Designing a minibinder against an AraC family regulator

The target was an AraC family transcriptional regulator from Hymenobacter roseosalivarius, or possibly one domain of it. The binding site was mostly helical and rich in hydrophobic side chains, with some polar and charged residues among them.

Target sequence: MADNAHLTNTPELTGTLERLIHLSQETHASKDVLASFTLQELLIRLMQTQARQLIFHNYAQHLSTHRFAHVVQYIKHHLTEQITVEKLSELACMSKATFFRLFKREFGLTPVEYVIQERLAEAKRLLRNPLTTVADVCFRAGFNNTNYFQSLIKKYEGITPGLYKKRCW

The starting design was a 63-residue minibinder that met the target with two helices joined by a loop.

Starting sequence: MSDKEKRKERLREFFEEIRKKHKDSIVKAVYELAKDEFGIEDDPEEIEELLEIIFDLIVELID

Co-folded model of the target and the binder:
Amino acid sequence: MADNAHLTNTPELTGTLERLIHLSQETHASKDVLASFTLQELLIRLMQTQARQLIFHNYAQHLSTHRFAHVVQYIKHHLTEQITVEKLSELACMSKATFFRLFKREFGLTPVEYVIQERLAEAKRLLRNPLTTVADVCFRAGFNNTNYFQSLIKKYEGITPGLYKKRCW
Amino acid sequence: MSDKEKRKERLREFFEEIRKKHKDSIVKAVYELAKDEFGIEDDPEEIEELLEIIFDLIVELID
């Protein structure tokens, strides 16, 4: 919020804000009702200034981050389970079509590609443990086919999982 | 915490008090103001998130 100094300082906006501050310090029974009306007036006056654009930008960014936080946490905690677009879109409170569009815009990946990347990240973490086998890592990261897992690691890392594990030593 | 941060916290508490006591009217007013400007759906959770952003901005204007 470092750029709030550019907000228009109109007498109407300033006066409404000062009334709201004064109401916060009052102790009479009507204070809460008056504060509600004054707050609604303040909202209207903010929309008449440059603050509208700042509010919209912060809201759009907050909405994107908040909605997908539940999706990202669900994916990370359910890697070994089947993860469907239907479930992810429900967590995001969106239709499937909207979820695909906004998710790809935010992450640069489809939801399926994102799940694969999360599973690969977990597999690489597990491969650093000298006591794990490649087969154990594959299934613990949420893959169900070791040949597919090995081809994916080689595709993205350029080497096999066994060699990857060796290089961490 | 600075005196400035303590003042902001008290103001946030005041906004929360108003919101709890007048939730339906404040949510409706925000929706009517924002539906055409921001393309917001009539979803109370989205409207409350927008309201939090607006309260944060108002608190920063006190400076």

All structures and binding outcomes here were computed, and none was measured in an assay. Each candidate was made from the best design so far, called the parent, and compared with it.

The first candidate carried E37N, in the binder's first helix, and predicted affinity was essentially unchanged. E37 had formed a salt bridge with target R52. In a shifted pose, the neutral asparagine hydrogen-bonded to that arginine and packed against it, perhaps making up for the lost charge pairing. The starting design remained the parent.

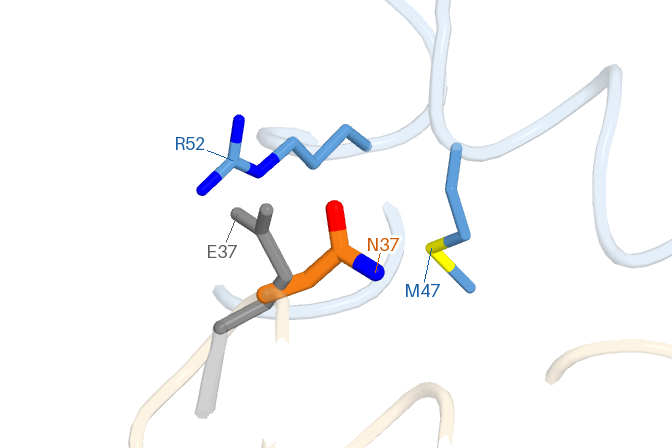
E37N near target M47 and R52, with the old side chain in gray, the new one in orange and target residues in blue. The close-ups each come from a single predicted structure, whose polar contacts are dashed; the text follows the consensus of the predictions, so the two can differ.

L50F, in the second helix, also left the modelled interaction about as strong as before. Leucine had rested on target Y59, and the larger phenylalanine reached target I55 as well. Elsewhere, binder I62 lost touch with target L17, so gains and losses may have cancelled. The substitution was not kept.

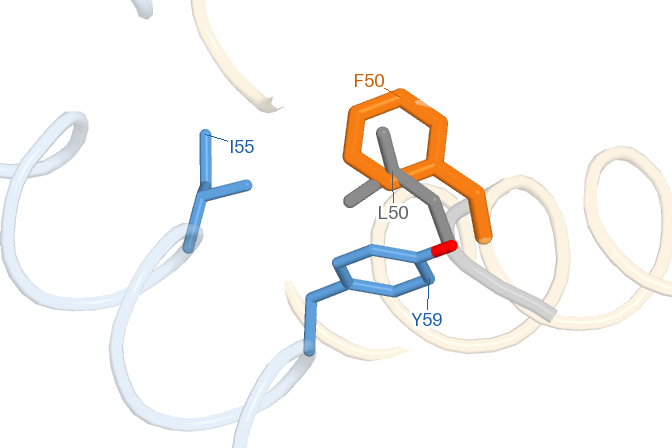
L50F with target I55 and Y59.

Pairing L11F with E37N gave higher predicted affinity. L11, in the first helix, had made no steady contact, whereas phenylalanine reached target I21 and S24. N37 again hydrogen-bonded to target R52 and now packed on target M47. Since E37N alone had made little difference, the ring at position 11 was the likelier source of the gain, plausibly by covering more hydrophobic surface. This candidate became the parent.

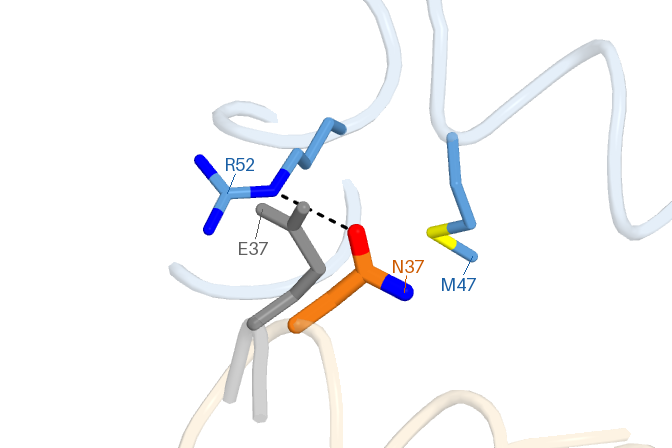
E37N beside target M47 and R52.

N37F with F38G, at the end of the first helix, was disfavored by the calculation. F38 had lain against target M47, R52, I55 and F56, and glycine gave up that packing. The new F37 touched target R52 and F56 but lacked asparagine's hydrogen bonds. Moving the ring back one position apparently did not replace what was lost, though either substitution could have contributed. Both were dropped.

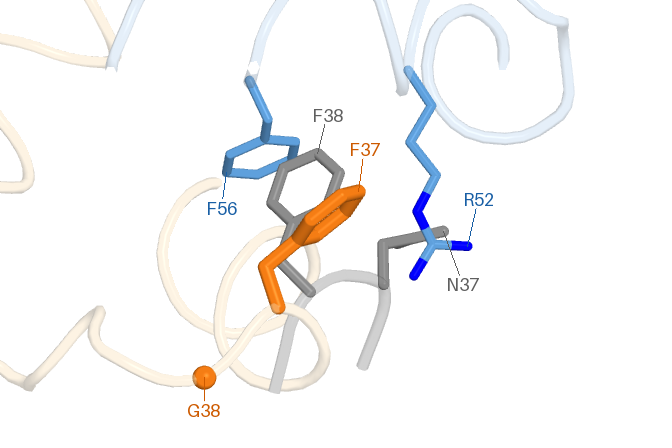
F38G and N37F with target R52 and F56, the old binder laid onto the new pose.

The calculation was indifferent to L33R combined with I62L. L33, in the first helix, had packed on target L43, I44 and M47, and I62, near the binder's C terminus, on target I21. Neither replacement made steady contact. The pose shifted, bringing binder I18 onto target L39, but the contacts did not really explain why losing that packing cost so little. The parent stayed.

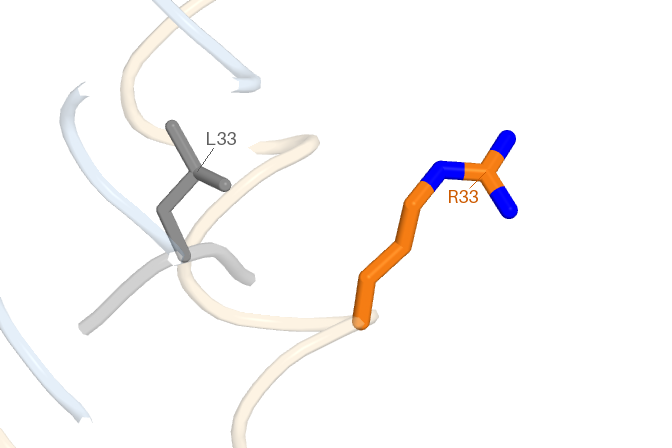
L33R, with the old binder laid onto the new pose and no target residue close enough to draw.

With I54R and I58R, both in the second helix, predicted affinity was far lower. I54 had packed on target L43 and I55, and I58 on target L42 and L46. With the arginines in place, the binder could not be positioned with confidence. Burying charges among these greasy side chains was probably too costly, although the pair could not show how much each mattered. It was discarded.

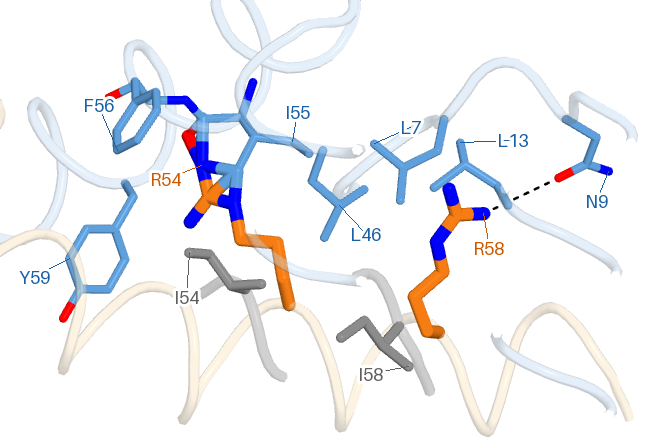
I58R and I54R with target L7, N9, L13, L46, I55, F56 and Y59.

E46L, early in the second helix, made the modelled interaction weaker. The glutamate had been hydrogen-bonded to target Y59 through a backbone contact and had packed on target R67. Leucine packed on target Y59, L63 and H66, but that hydrogen bond disappeared, as did one between binder D42 and target Y59. In this parent, the polar contacts may have been worth more than the new packing, and E46 was retained.

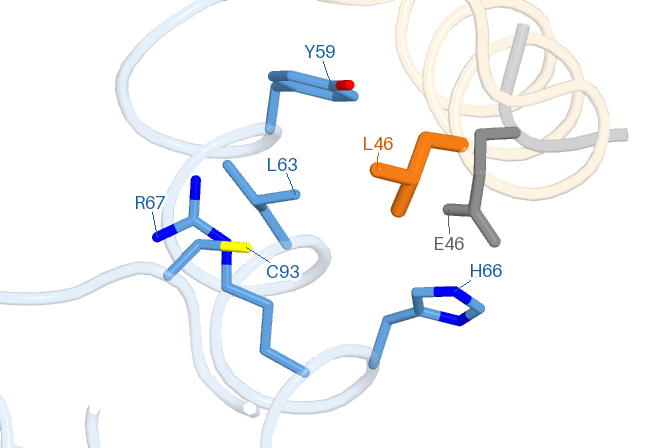
E46L with target Y59, L63, H66, R67 and C93.

A candidate carrying F15H and F55Y had lower predicted affinity. In the first helix, F15 had packed on target L20, while the more polar histidine found no steady partner. In the second, tyrosine kept F55's contact with target L39 and added target L43. Binder H22 also lost its hydrogen bond to the backbone of target D32. The loss of hydrophobic contact at position 15 was a plausible cause, but was not tested alone. Neither substitution was kept.

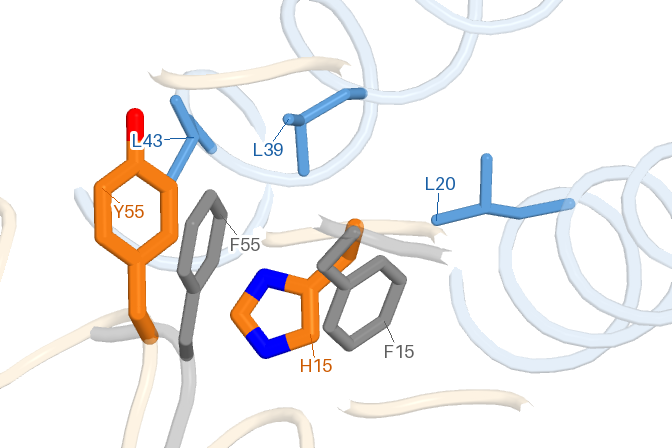
F55Y and F15H with target L20, L39 and L43.

The calculation disfavored I62Y, near the binder's C terminus. Tyrosine packed on target I21 just as isoleucine had, and binder F11 even gained target L17 and L20. These contacts offered no explanation for the decline, and the parent was unchanged.

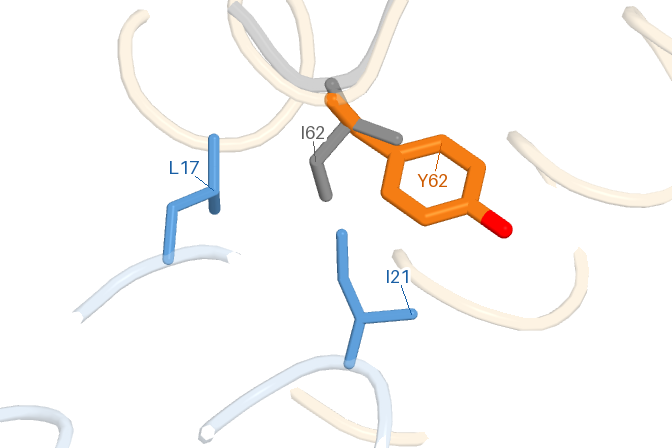
I62Y beside target L17 and I21.

When F15M and L57V were introduced together, the modelled interaction got stronger. Methionine kept the contact that F15 had made with target L20 and extended to target L39. In the second helix, valine held on to L57's partner, target I55, and added target L54. Binder F11 also settled against target L17 and L20. A flexible hydrophobic side chain and a shorter one may have let the helices fit more closely, though their contributions could not be separated. Both passed into the new parent.

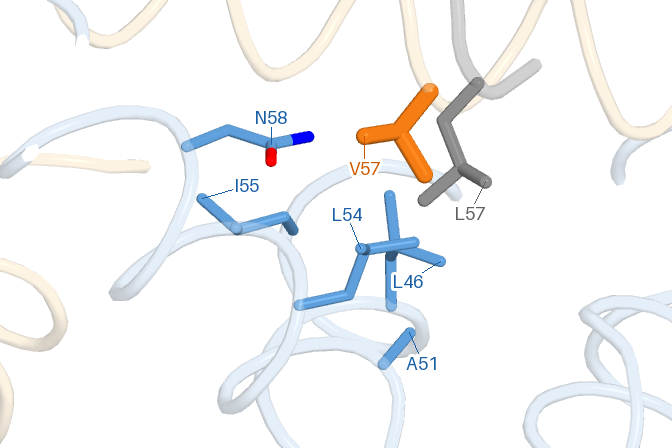
L57V with target L46, A51, L54, I55 and N58.

E46F with E49T, both in the second helix, produced no clear change in predicted affinity. In this parent E46 only grazed target Y59, and phenylalanine packed against it. Threonine gave up E49's salt bridge with target R67 for packing on target Y59 and H62, while binder L50 lost target Y59. It looked like an even trade. E46 also had less to lose than when leucine was tried there, which might explain the different result. The pair was not adopted.

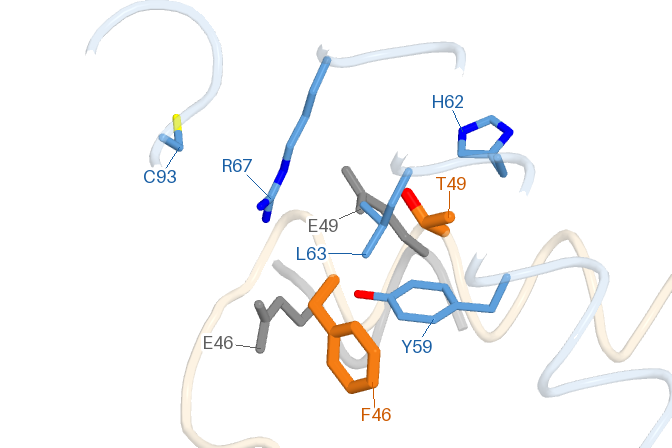
E49T and E46F with target Y59, H62, L63, R67 and C93.

Combining F14L with F55Y left the modelled interaction about level. F14, in the first helix, had spanned target L20, L23, S24, K31 and A35, and the smaller leucine retained only L20 and S24. Y55 packed on target L39 as phenylalanine had. The smaller footprint carried no evident penalty, and the tolerance of tyrosine here hinted that F15H had been the trouble in the earlier pairing. The parent stayed.

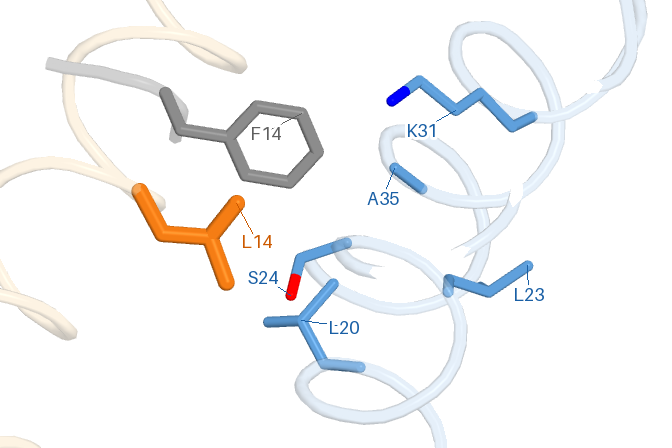
F14L with target L20, L23, S24, K31 and A35.

Predicted affinity was lower for I18S with L33W, both in the first helix. I18 had nestled against target D32, A35, S36 and L39, and the small, polar serine hardly reached that patch. Tryptophan kept L33's contact with target M47 but exchanged target I44 for R52 and I55, while binder F38 lost target M47. An underfilled patch at position 18, crowding around position 33, or both could have been responsible. The candidate was set aside.

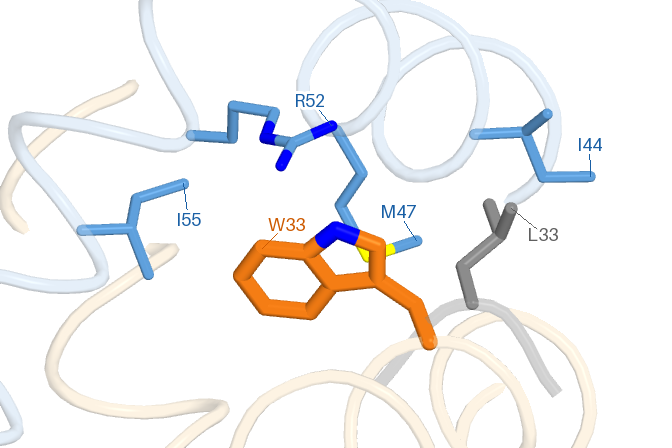
L33W with target I44, M47, R52 and I55.

F11Y and I18Y, again in the first helix, made the modelled interaction much weaker. Y11 kept target I21 but lost F11's contacts with target L17 and L20. Y18 touched target L20 and A35, abandoning D32, S36 and L39. The pose shifted, and binder F14 and M15 lost packing too. Added bulk and hydroxyl groups probably unseated this stretch of helix, and new hydrogen bonds elsewhere did not compensate. Both substitutions were dropped.

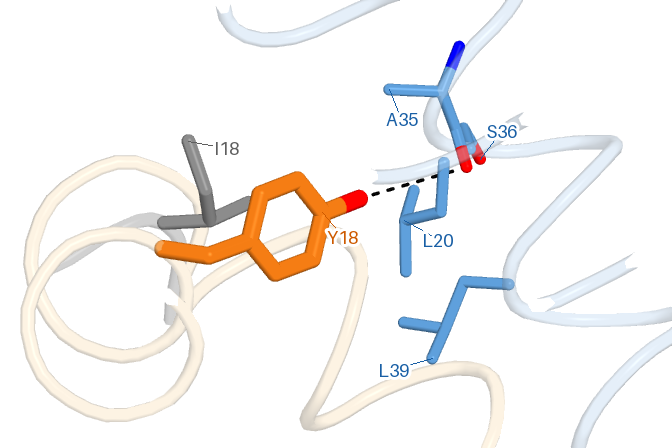
I18Y with target L20, A35, S36 and L39, the old binder laid onto the new pose.

A29L, in the first helix, was favored by the calculation. Alanine had touched only target Q40, while leucine also reached target L43 and I44. Further along, binder N37 gained target M47 and binder I40 gained target F56. The longer side chain seemed to fill unused space over a hydrophobic patch, and this candidate became the parent.

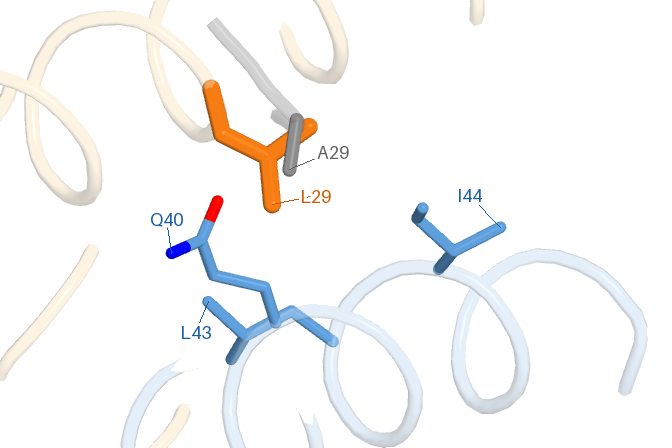
A29L with target Q40, L43 and I44.

I58W, in the second helix, gave far lower predicted affinity. Tryptophan kept isoleucine's contacts with target L42 and L46 and added target L17 and L20. However, binder F14 lost target L20 and K31, and binder I18 lost target L39. The large ring probably intruded where the first helix needed to sit, so its extra contacts came at the expense of others. I58 was retained.

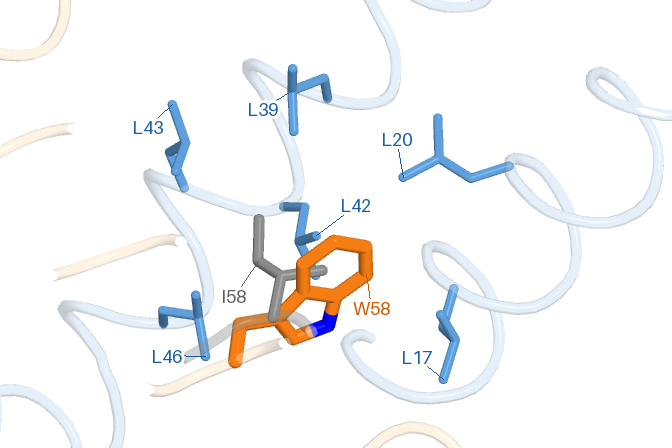
I58W with target L17, L20, L39, L42, L43 and L46.

The best design overall was the A29L candidate, which carried L11F, F15M, A29L, E37N and L57V. Its predicted affinity was far higher than that of the starting design, and its interface was modelled with confidence.

Final sequence: MSDKEKRKERFREFMEEIRKKHKDSIVKLVYELAKDNFGIEDDPEEIEELLEIIFDVIVELID

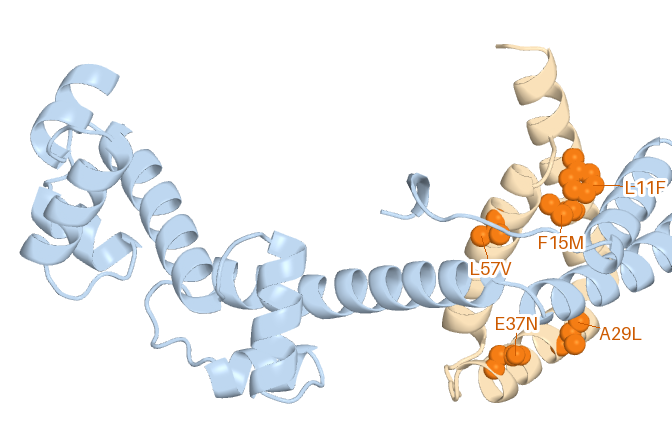
The final complex, with the target in pale blue, the binder in pale orange and side chains that differ from the start as orange spheres.

For this target, the predictions favored hydrophobic side chains of the right size along both binder helices. In the first, that meant phenylalanine at 11 against target L17, L20 and I21, methionine at 15 and isoleucine at 18 around target L39, leucine at 29 over target L43 and I44, and phenylalanine at 38 against target M47, I55 and F56. In the second, it meant compact aliphatic residues: I54 and V57 against target I55, and I58 against target L42 and L46. Several of these preferences rested on paired substitutions and were less certain individually.

Polar residues suited the margins, with binder K21 at target D32 and binder D42 and E46 at target Y59, while position 37 did not need a charge. The predictions argued against arginines at 54 and 58 together, tryptophan at 58, tyrosine at 62 and leucine at 46, and against combinations that removed the ring at 38 or put polar side chains at 11, 15 or 18. Filling spare room beside hydrophobic target residues was favored, provided the rest of the binder stayed seated.